The target was the antibiotic biosynthesis monooxygenase from Desulfomicrobium.

Target sequence: MIISLIKIYPATGHAADIIDVFQSVKVLLASVPDCLHATVSIEGDENGAIFYLEKWRSREALDDHLRSSTYMMVLEALEFSCKNPEVSFFDGVEVGGLDVVEIARSVTASFS

Starting minibinder: MRRRRYTDRERGLRLGFYLAVAILENIRRAGGGPEAEEEVRDAAVEAFVAARELGPEIYEEAARYIPEAREIVEEYAEEAERVLEERR

Folding the sequences together gives this model.
Amino acid sequence: MIISLIKIYPATGHAADIIDVFQSVKVLLASVPDCLHATVSIEGDENGAIFYLEKWRSREALDDHLRSSTYMMVLEALEFSCKNPEVSFFDGVEVGGLDVVEIARSVTASFS
Amino acid sequence: MRRRRYTDRERGLRLGFYLAVAILENIRRAGGGPEAEEEVRDAAVEAFVAARELGPEIYEEAARYIPEAREIVEEYAEEAERVLEERR
């Protein structure tokens, strides 16, 4: 599973433009089965960065997306950033959910 | 990743163009047939016509950088050039 994470620092007056692009990308990706998830969010403060996250079934599926016209739209959205956007790709396996928290907390408190 | 600067207008033309190509890619990938493409064809041609304002390189750039869409880009670029000739 590949996770793509993008952080954009919206230039003044362009936050809505960036969100609109990512919403369009999300709609286009709804018909792409190897895209497991796509979401856009804003930090809650007045200078809120915009985060865009995608989950891909495989590296090959991600690479096809990176070469697509849909991804050209993502690249255009990056140009609305007032600082260099941060783009990261992670290859990994989900290690668990809340049970990960429960296990970690019980190891330090085991008395019985 | 490219470090070109575009005005807001030029950025909008680029976005409209890449959206049109993305929609056409999705229709052909899904096997939607000629009726589905026909419903969006006129709007896609207009997006290609509008993108011509960016210069002739927009179509060549797209065909080079989006290999899976090369046939779509070439087909719609040809139609857009015909429309532009008719409007002269």
């Amino acid at each position: 599973m590949i996770i793509s994470l993008i952080k954009i620092y919206p230039a003044t007056g362009h936050a809505a433009d960036i969100i609109d692009v990512f919403q369009s990308v999300k709609v286009l990706l709804a018909s792409v089965p190897d895209c497991l998830h796509a979401t856009v969010s804003i930090e809650g403060d007045e200078n809120g960065a915009i985060f865009y996250l995608e989950k891909w079934r495989s590296r090959e599926a991600l690479d096809d997306h990176l070469r697509s016209s849909t991804y050209m739209m993502v690249l255009e959205a990056l140009e609305f950033s007032c600082k260099n956007p941060e783009v990261s790709f992670f290859d990994g396996v989900e290690v668990g959910g809340l049970d990960v928290v429960e296990i970690a907390r019980s190891v330090t408190a085991s008395f019985s | 990743m490219r470090r070109r600067r575009y005005t807001d207008r030029e950025r909008g033309l680029r976005l409209g163009f890449y959206l049109a190509v993305a929609i056409l890619e999705n229709i052909r990938r899904a096997g939607g047939g000629p009726e589905a493409e026909e419903e969006v064809r006129d709007a896609a041609v207009e997006a290609f016509v509008a993108a011509r304002e960016l210069g002739p390189e927009i179509y060549e750039e797209a065909a080079r950088y989006i290999p899976e869409a090369r046939e779509i880009v070439e087909e719609y670029a040809e139609e857009a050039e015909r429309v532009l000739e008719e409007r002269r």

None of these binders was made or tested; every structure and binding effect is a prediction.

## Variant 1: E25Y

The first swap was E25Y, in the binder's first helix, where the glutamate hydrogen-bonded to the backbone of target S69. Against the starting design, our initial reference, the modelled interface deteriorated sharply. The binder could no longer be placed with confidence, perhaps because a bulky ring could not reproduce that polar contact.

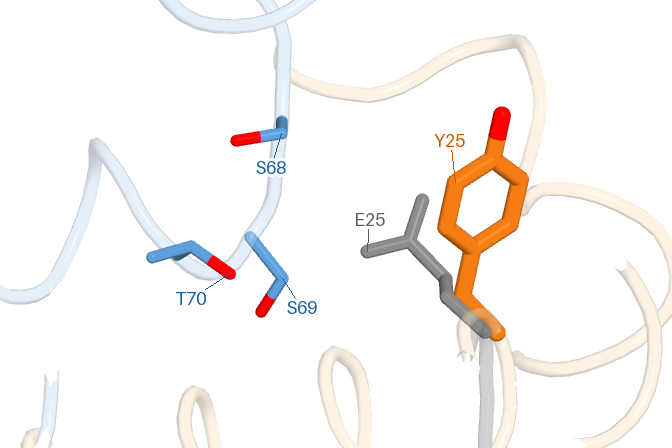
E25Y is laid onto the earlier pose near target S68, S69 and T70, with the old side chain gray, the new one orange and target residues blue. These views use one predicted model apiece and draw its polar contacts as dashes; the text counts only contacts that most of the models share.

## Variant 2: L15F/L19I

Next came L15F/L19I. Binder L15 lay against target V21, M73 and E76, and L19 against target L28 and M73. Both positions stayed hydrophobic, yet the modelled interface deteriorated badly, leaving no reliable pose. Shape probably mattered as well as greasiness, although we cannot separate the two swaps.

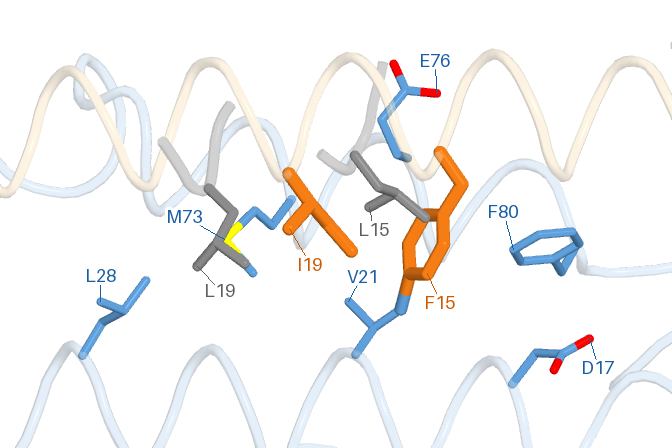
L15F/L19I is shown among target V21, L28, M73 and E76.

## Variant 3: R14N/E25N

R14N/E25N replaced an arginine that formed a salt bridge with target E76, along with the glutamate that reached target S69. The result was a large deterioration in the modelled interface, with no trustworthy placement. Asparagine, short and neutral, may have been unable to reach either partner.

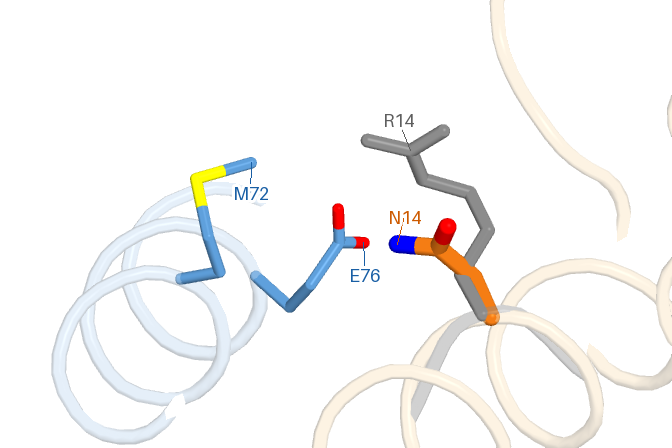
R14N is laid onto the earlier pose beside target M72 and E76.

## Variant 4: R4Y/N26D

Now consider R4Y/N26D. Binder R4, in a loop, had no steady partner, while N26 hydrogen-bonded to target S31 and the backbone of target L28. The modelled interface deteriorated greatly. Y4 only grazed target E79, and D26 kept the bond to S31 but lost the one to L28. Asparagine can donate a hydrogen bond to a backbone carbonyl and charged aspartate cannot, a plausible explanation, though N26D was never tried alone.

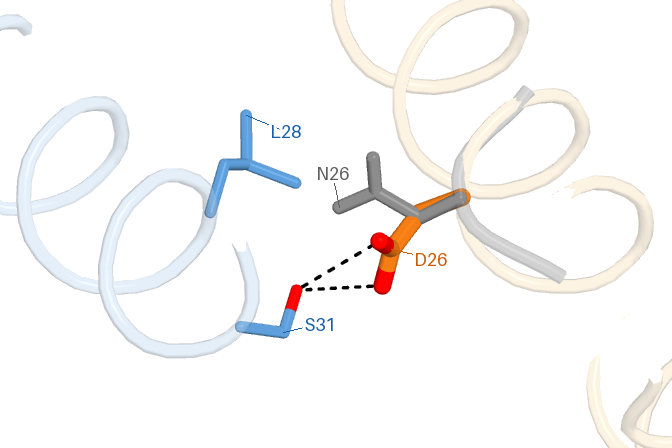
N26D appears with target L28 and S31.

## Variant 5: E25S

E25S put a small hydroxyl side chain in place of the glutamate bonded to the backbone of target S69. The modelled interface deteriorated. S25 made no steady contact with the target, which suggests that polarity without reach was insufficient.

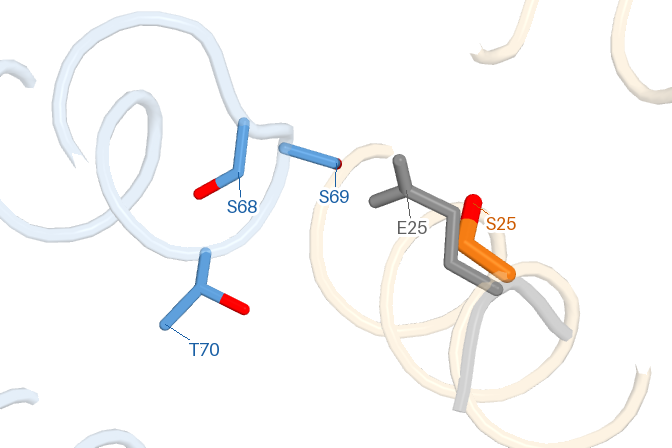
E25S is drawn beside target S68, S69 and T70.

## Variant 6: R11H/I23L

In R11H/I23L, the outgoing arginine formed a salt bridge with target E76 and rested against target E79 and F80; the isoleucine just brushed target L28. Here the modelled interface improved, and this variant became the reference. H11 hydrogen-bonded to E76 and retained the contacts with E79 and F80, while L23 settled against L28. Either a compact polar ring or closer hydrophobic packing could have supplied the gain.

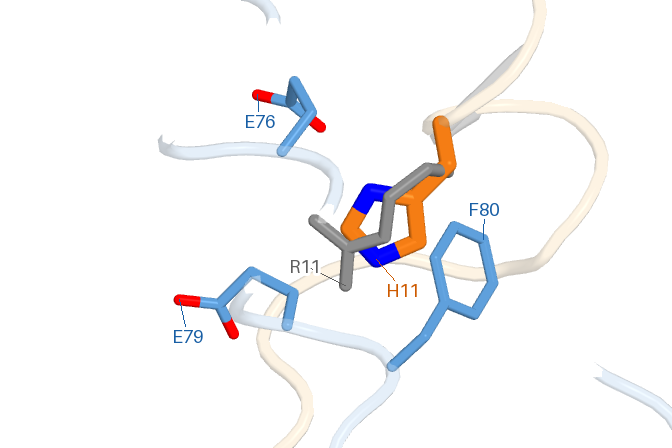
R11H is shown with target E76, E79 and F80.

## Variant 7: H11F

What about H11F? It exchanged the histidine, bonded to target E76 and lying against E79 and F80, for a nonpolar ring. The modelled interface deteriorated severely, and no dependable pose emerged. Histidine and arginine can both donate a hydrogen bond to E76, so phenylalanine's inability to do so was a likely cause.

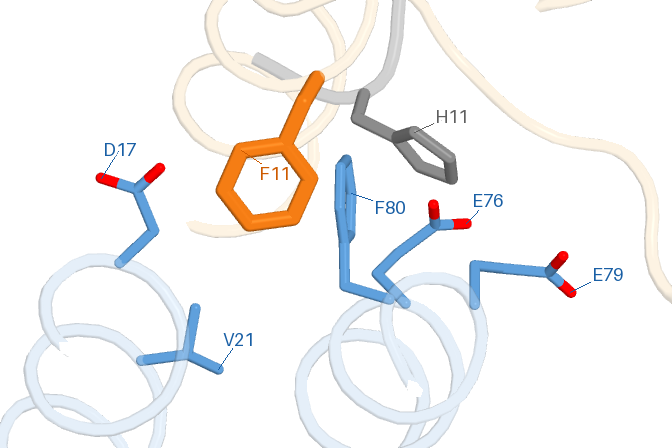
H11F is drawn near target E76, E79 and F80.

## Variant 8: L15R

L15R introduced a charge where leucine touched target V21, M73 and E76. This swap made the modelled interface deteriorate. R15 kept only the contact with target V21 and formed no salt bridge with E76. Despite the nearby acid, the site seemed to prefer leucine's compact hydrocarbon.

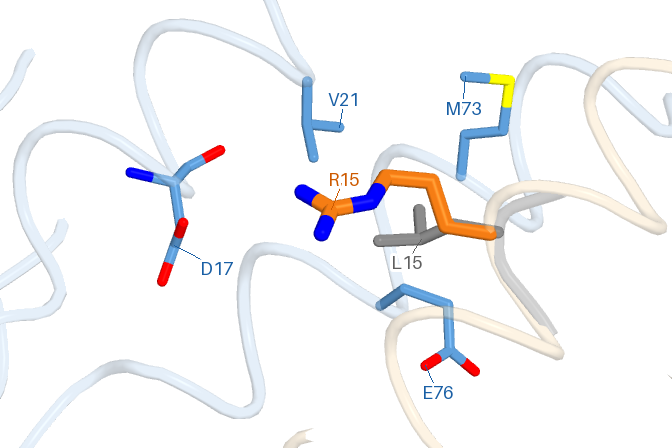
L15R appears among target D17, V21, M73 and E76.

## Variant 9: L15W/Y18Q

L15W/Y18Q changed that same leucine, at target V21, M73 and E76, plus a tyrosine that leaned on target M72 and hydrogen-bonded through its backbone to target S69. A steep deterioration of the modelled interface followed, and the binder's position became uncertain. Tryptophan may have crowded its site, glutamine may have covered M72 poorly, or both.

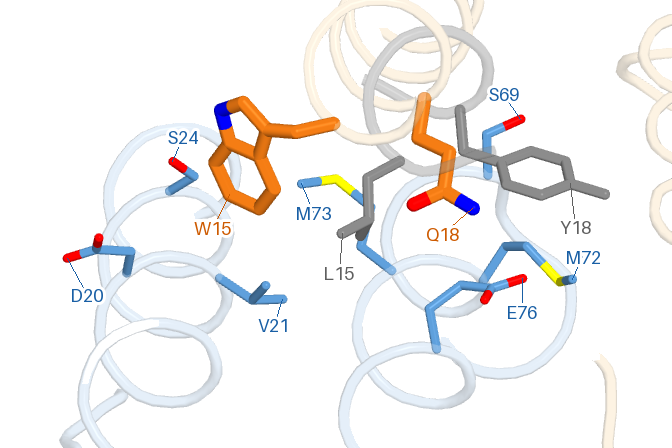
L15W/Y18Q is shown with target V21, S69, M72, M73 and E76.

## Variant 10: R14L/L19Y

With R14L/L19Y, the swaps fell on the arginine paired with target E76 and the leucine touching target L28 and M73. The modelled interface was essentially unchanged, so the reference stayed. L14 still touched E76, without the salt bridge, and Y19 kept the old contacts while adding target S24. A loss and a gain may have cancelled, or neither mattered much.

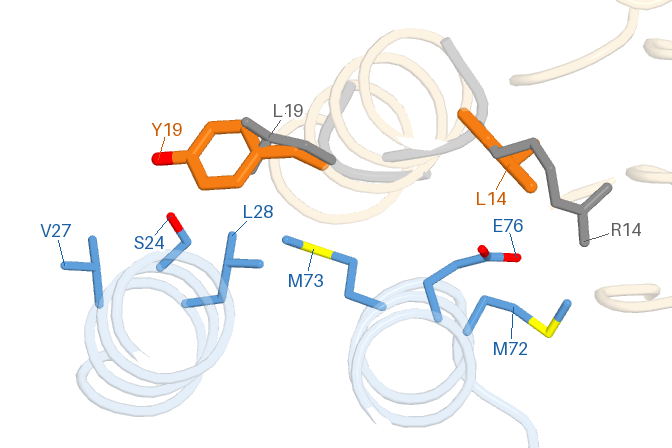
R14L/L19Y is drawn with target S24, L28, M73 and E76.

## Variant 11: R14W

R14W, on its own, replaced the arginine that lay along target E76 and paired with its charge. The modelled interface deteriorated. Yet W14 touched target M72 and E76 and hydrogen-bonded to the latter, and binder R3 picked up a salt bridge to E76. Among other rearrangements, binder Y18 lost its backbone bond to target S69. These mixed changes do not readily explain the result.

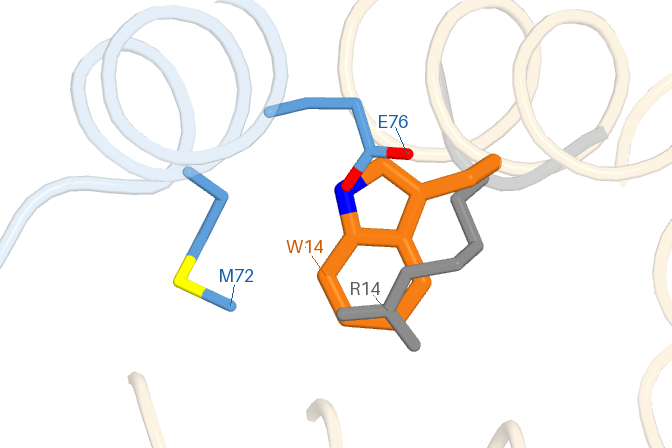
R14W appears beside target M72 and E76.

## Variant 12: R4K/E25R

R4K/E25R altered two lightly engaged residues: in this reference, binder R4 skimmed target H14 and E79, and E25 only brushed target S69. The modelled interface deteriorated drastically, with no convincing pose. Given the earlier swaps at position 25, the charge reversal looked the likelier cause, but it was not isolated.

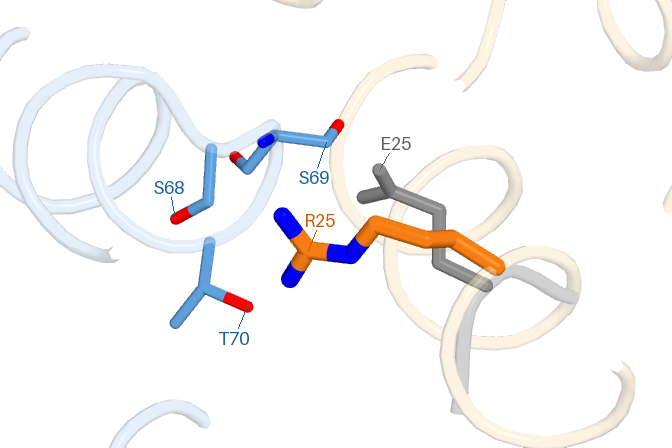
E25R is laid onto the earlier pose near target S68, S69 and T70.

## Variant 13: L19R

Then came L19R, at the leucine covering target L28 and M73. The deterioration in the modelled interface was large, and the binder could not be reliably positioned. Tyrosine had been accommodated here alongside R14L, so a charge against this hydrophobic patch was a more probable problem than size alone.

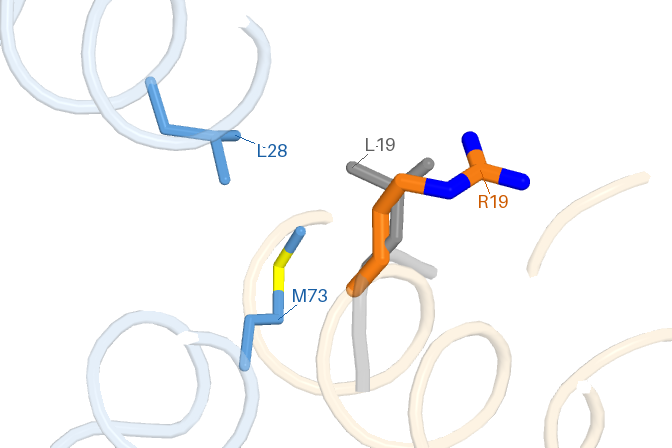
L19R is laid onto the earlier pose beside target L28 and M73.

## Variant 14: I66R

I66R took us to a binder loop, where isoleucine touched target S68, S69 and M72. The modelled interface improved, and the swap joined R11H/I23L in the reference. R66 formed a salt bridge with target D64 and lay along target R67 and S68, while binder Y65 also met R67. Binder Y18 traded its backbone bond to S69 for packing, and binder E68 no longer sat near the like charge of D64. That bond and that repulsion had also vanished with R14W, so the new charge pair and loop contacts seemed the better explanation.

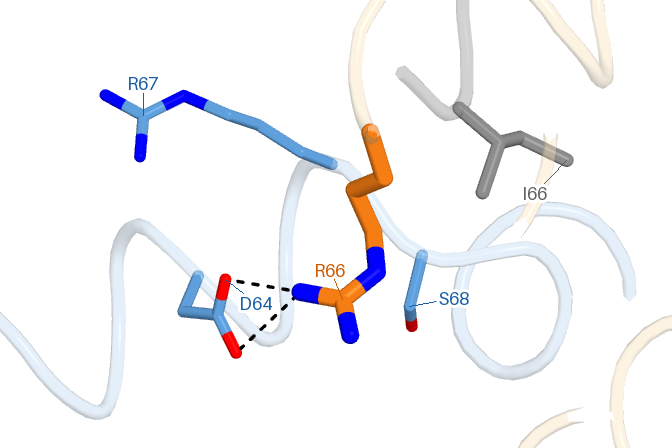
I66R is shown with target D64, R67 and S68, with the old binder laid onto the new pose.

## Variant 15: V21L/L23I

V21L/L23I lengthened the binder valine resting on target S69 and restored isoleucine where leucine met target L28. An improvement in the modelled interface made this the new reference. L21 still contacted S69, whereas I23 scarcely reached L28. Elsewhere, binder E25 gained hydrogen bonds to the backbone and side chain of S69, and H11 packed against target E76. The helix may have seated better, though neither swap can take sole credit.

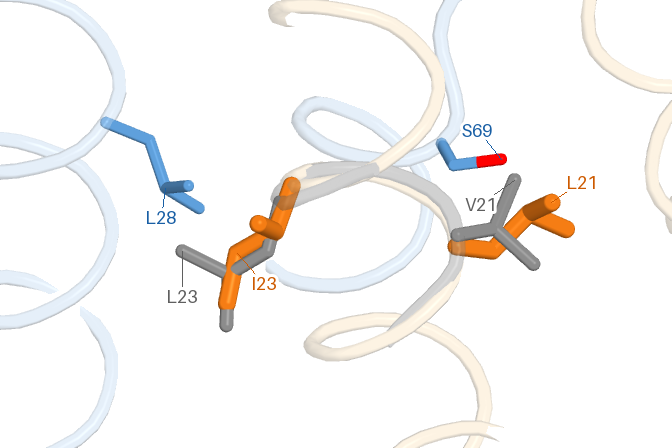
V21L/L23I appears with target L28 and S69.

## Variant 16: H11R/L15R

H11R/L15R placed arginines a helical turn apart. The histidine had engaged target E76, E79 and F80, and the leucine target V21, M73 and E76. The modelled interface deteriorated heavily. The pose shifted: R11 hardly reached E76, R15 touched only target V21, and binder R14 lost its packing against E76. L15R had already been harmful alone, and clustering positive charges may have compounded the damage.

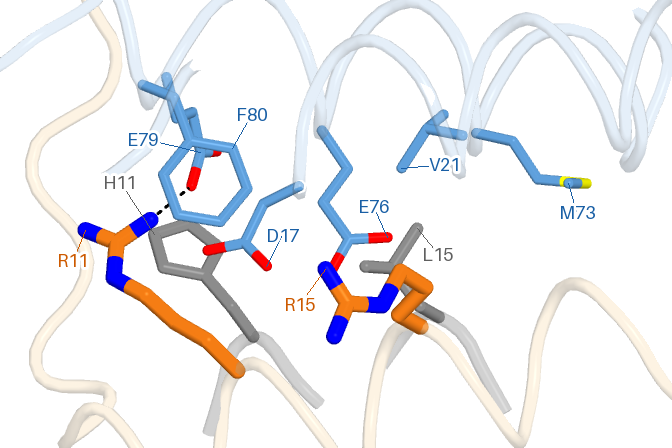
H11R/L15R is drawn among target V21, M73, E76, E79 and F80.

## Variant 17: Y18L/E25Q

Y18L/E25Q replaced the tyrosine lying over target S69 and M72 and the glutamate hydrogen-bonded to S69. The modelled interface deteriorated by a wide margin, and no pose could be trusted. Losing the broad ring, the carboxylate or both probably undermined the fit around S69.

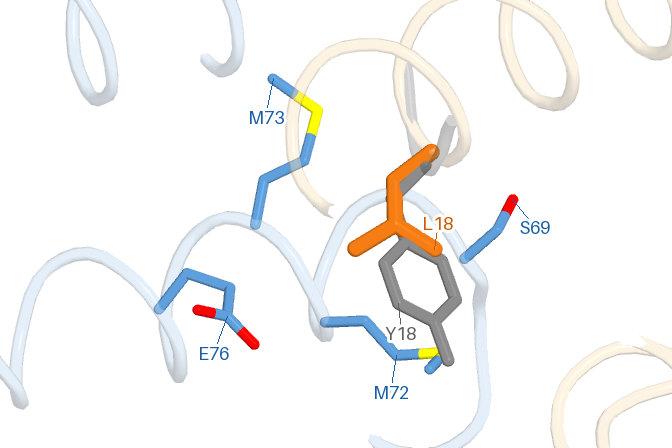
Y18L is shown near target S69, M72, M73 and E76.

## The final design and its lessons

The best design overall was variant 15, carrying R11H/V21L/I66R, with position 23 back at isoleucine. Its modelled interface was greatly improved over the start and was predicted with confidence.

Final sequence: MRRRRYTDREHGLRLGFYLALAILENIRRAGGGPEAEEEVRDAAVEAFVAARELGPEIYEEAARYRPEAREIVEEYAEEAERVLEERR

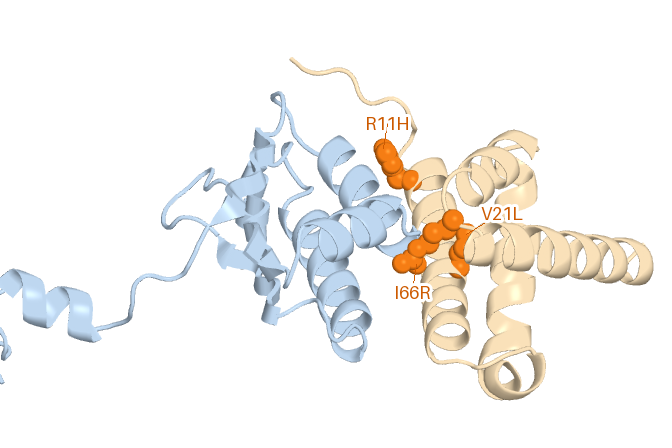
The final complex is shown with the target pale blue, the binder pale orange and the side chains that differ from the start as orange spheres.

So what did this target want? The predictions favored a helix with a hydrophobic centre: binder L15 against target V21 and M73, Y18 over target M72, L19 against target L28 and M73, and a small A22 beside target L28, S69 and T70. Leucine was the best residue tried at 15, while 19 accepted tyrosine in one paired swap.

Around that centre, they favored well-matched polar groups. At one end, binder H11 hydrogen-bonded to target E76 and R14 paired with its charge, although that salt bridge was dispensable in one variant. At the other, binder E25 bonded to target S69 with L21 packed alongside, and N26 bonded to target S31 and the backbone of L28. In the loop, arginine at 66 joined binder R29 in pairing with target D64.

The predictions argued against arginine at binder positions 15 or 19, phenylalanine at 11, tryptophan at 14 and every replacement tried for E25. Aromatics at 15, aspartate at 26 and losing the ring at 18 also looked unfavorable, though that evidence came only from paired swaps.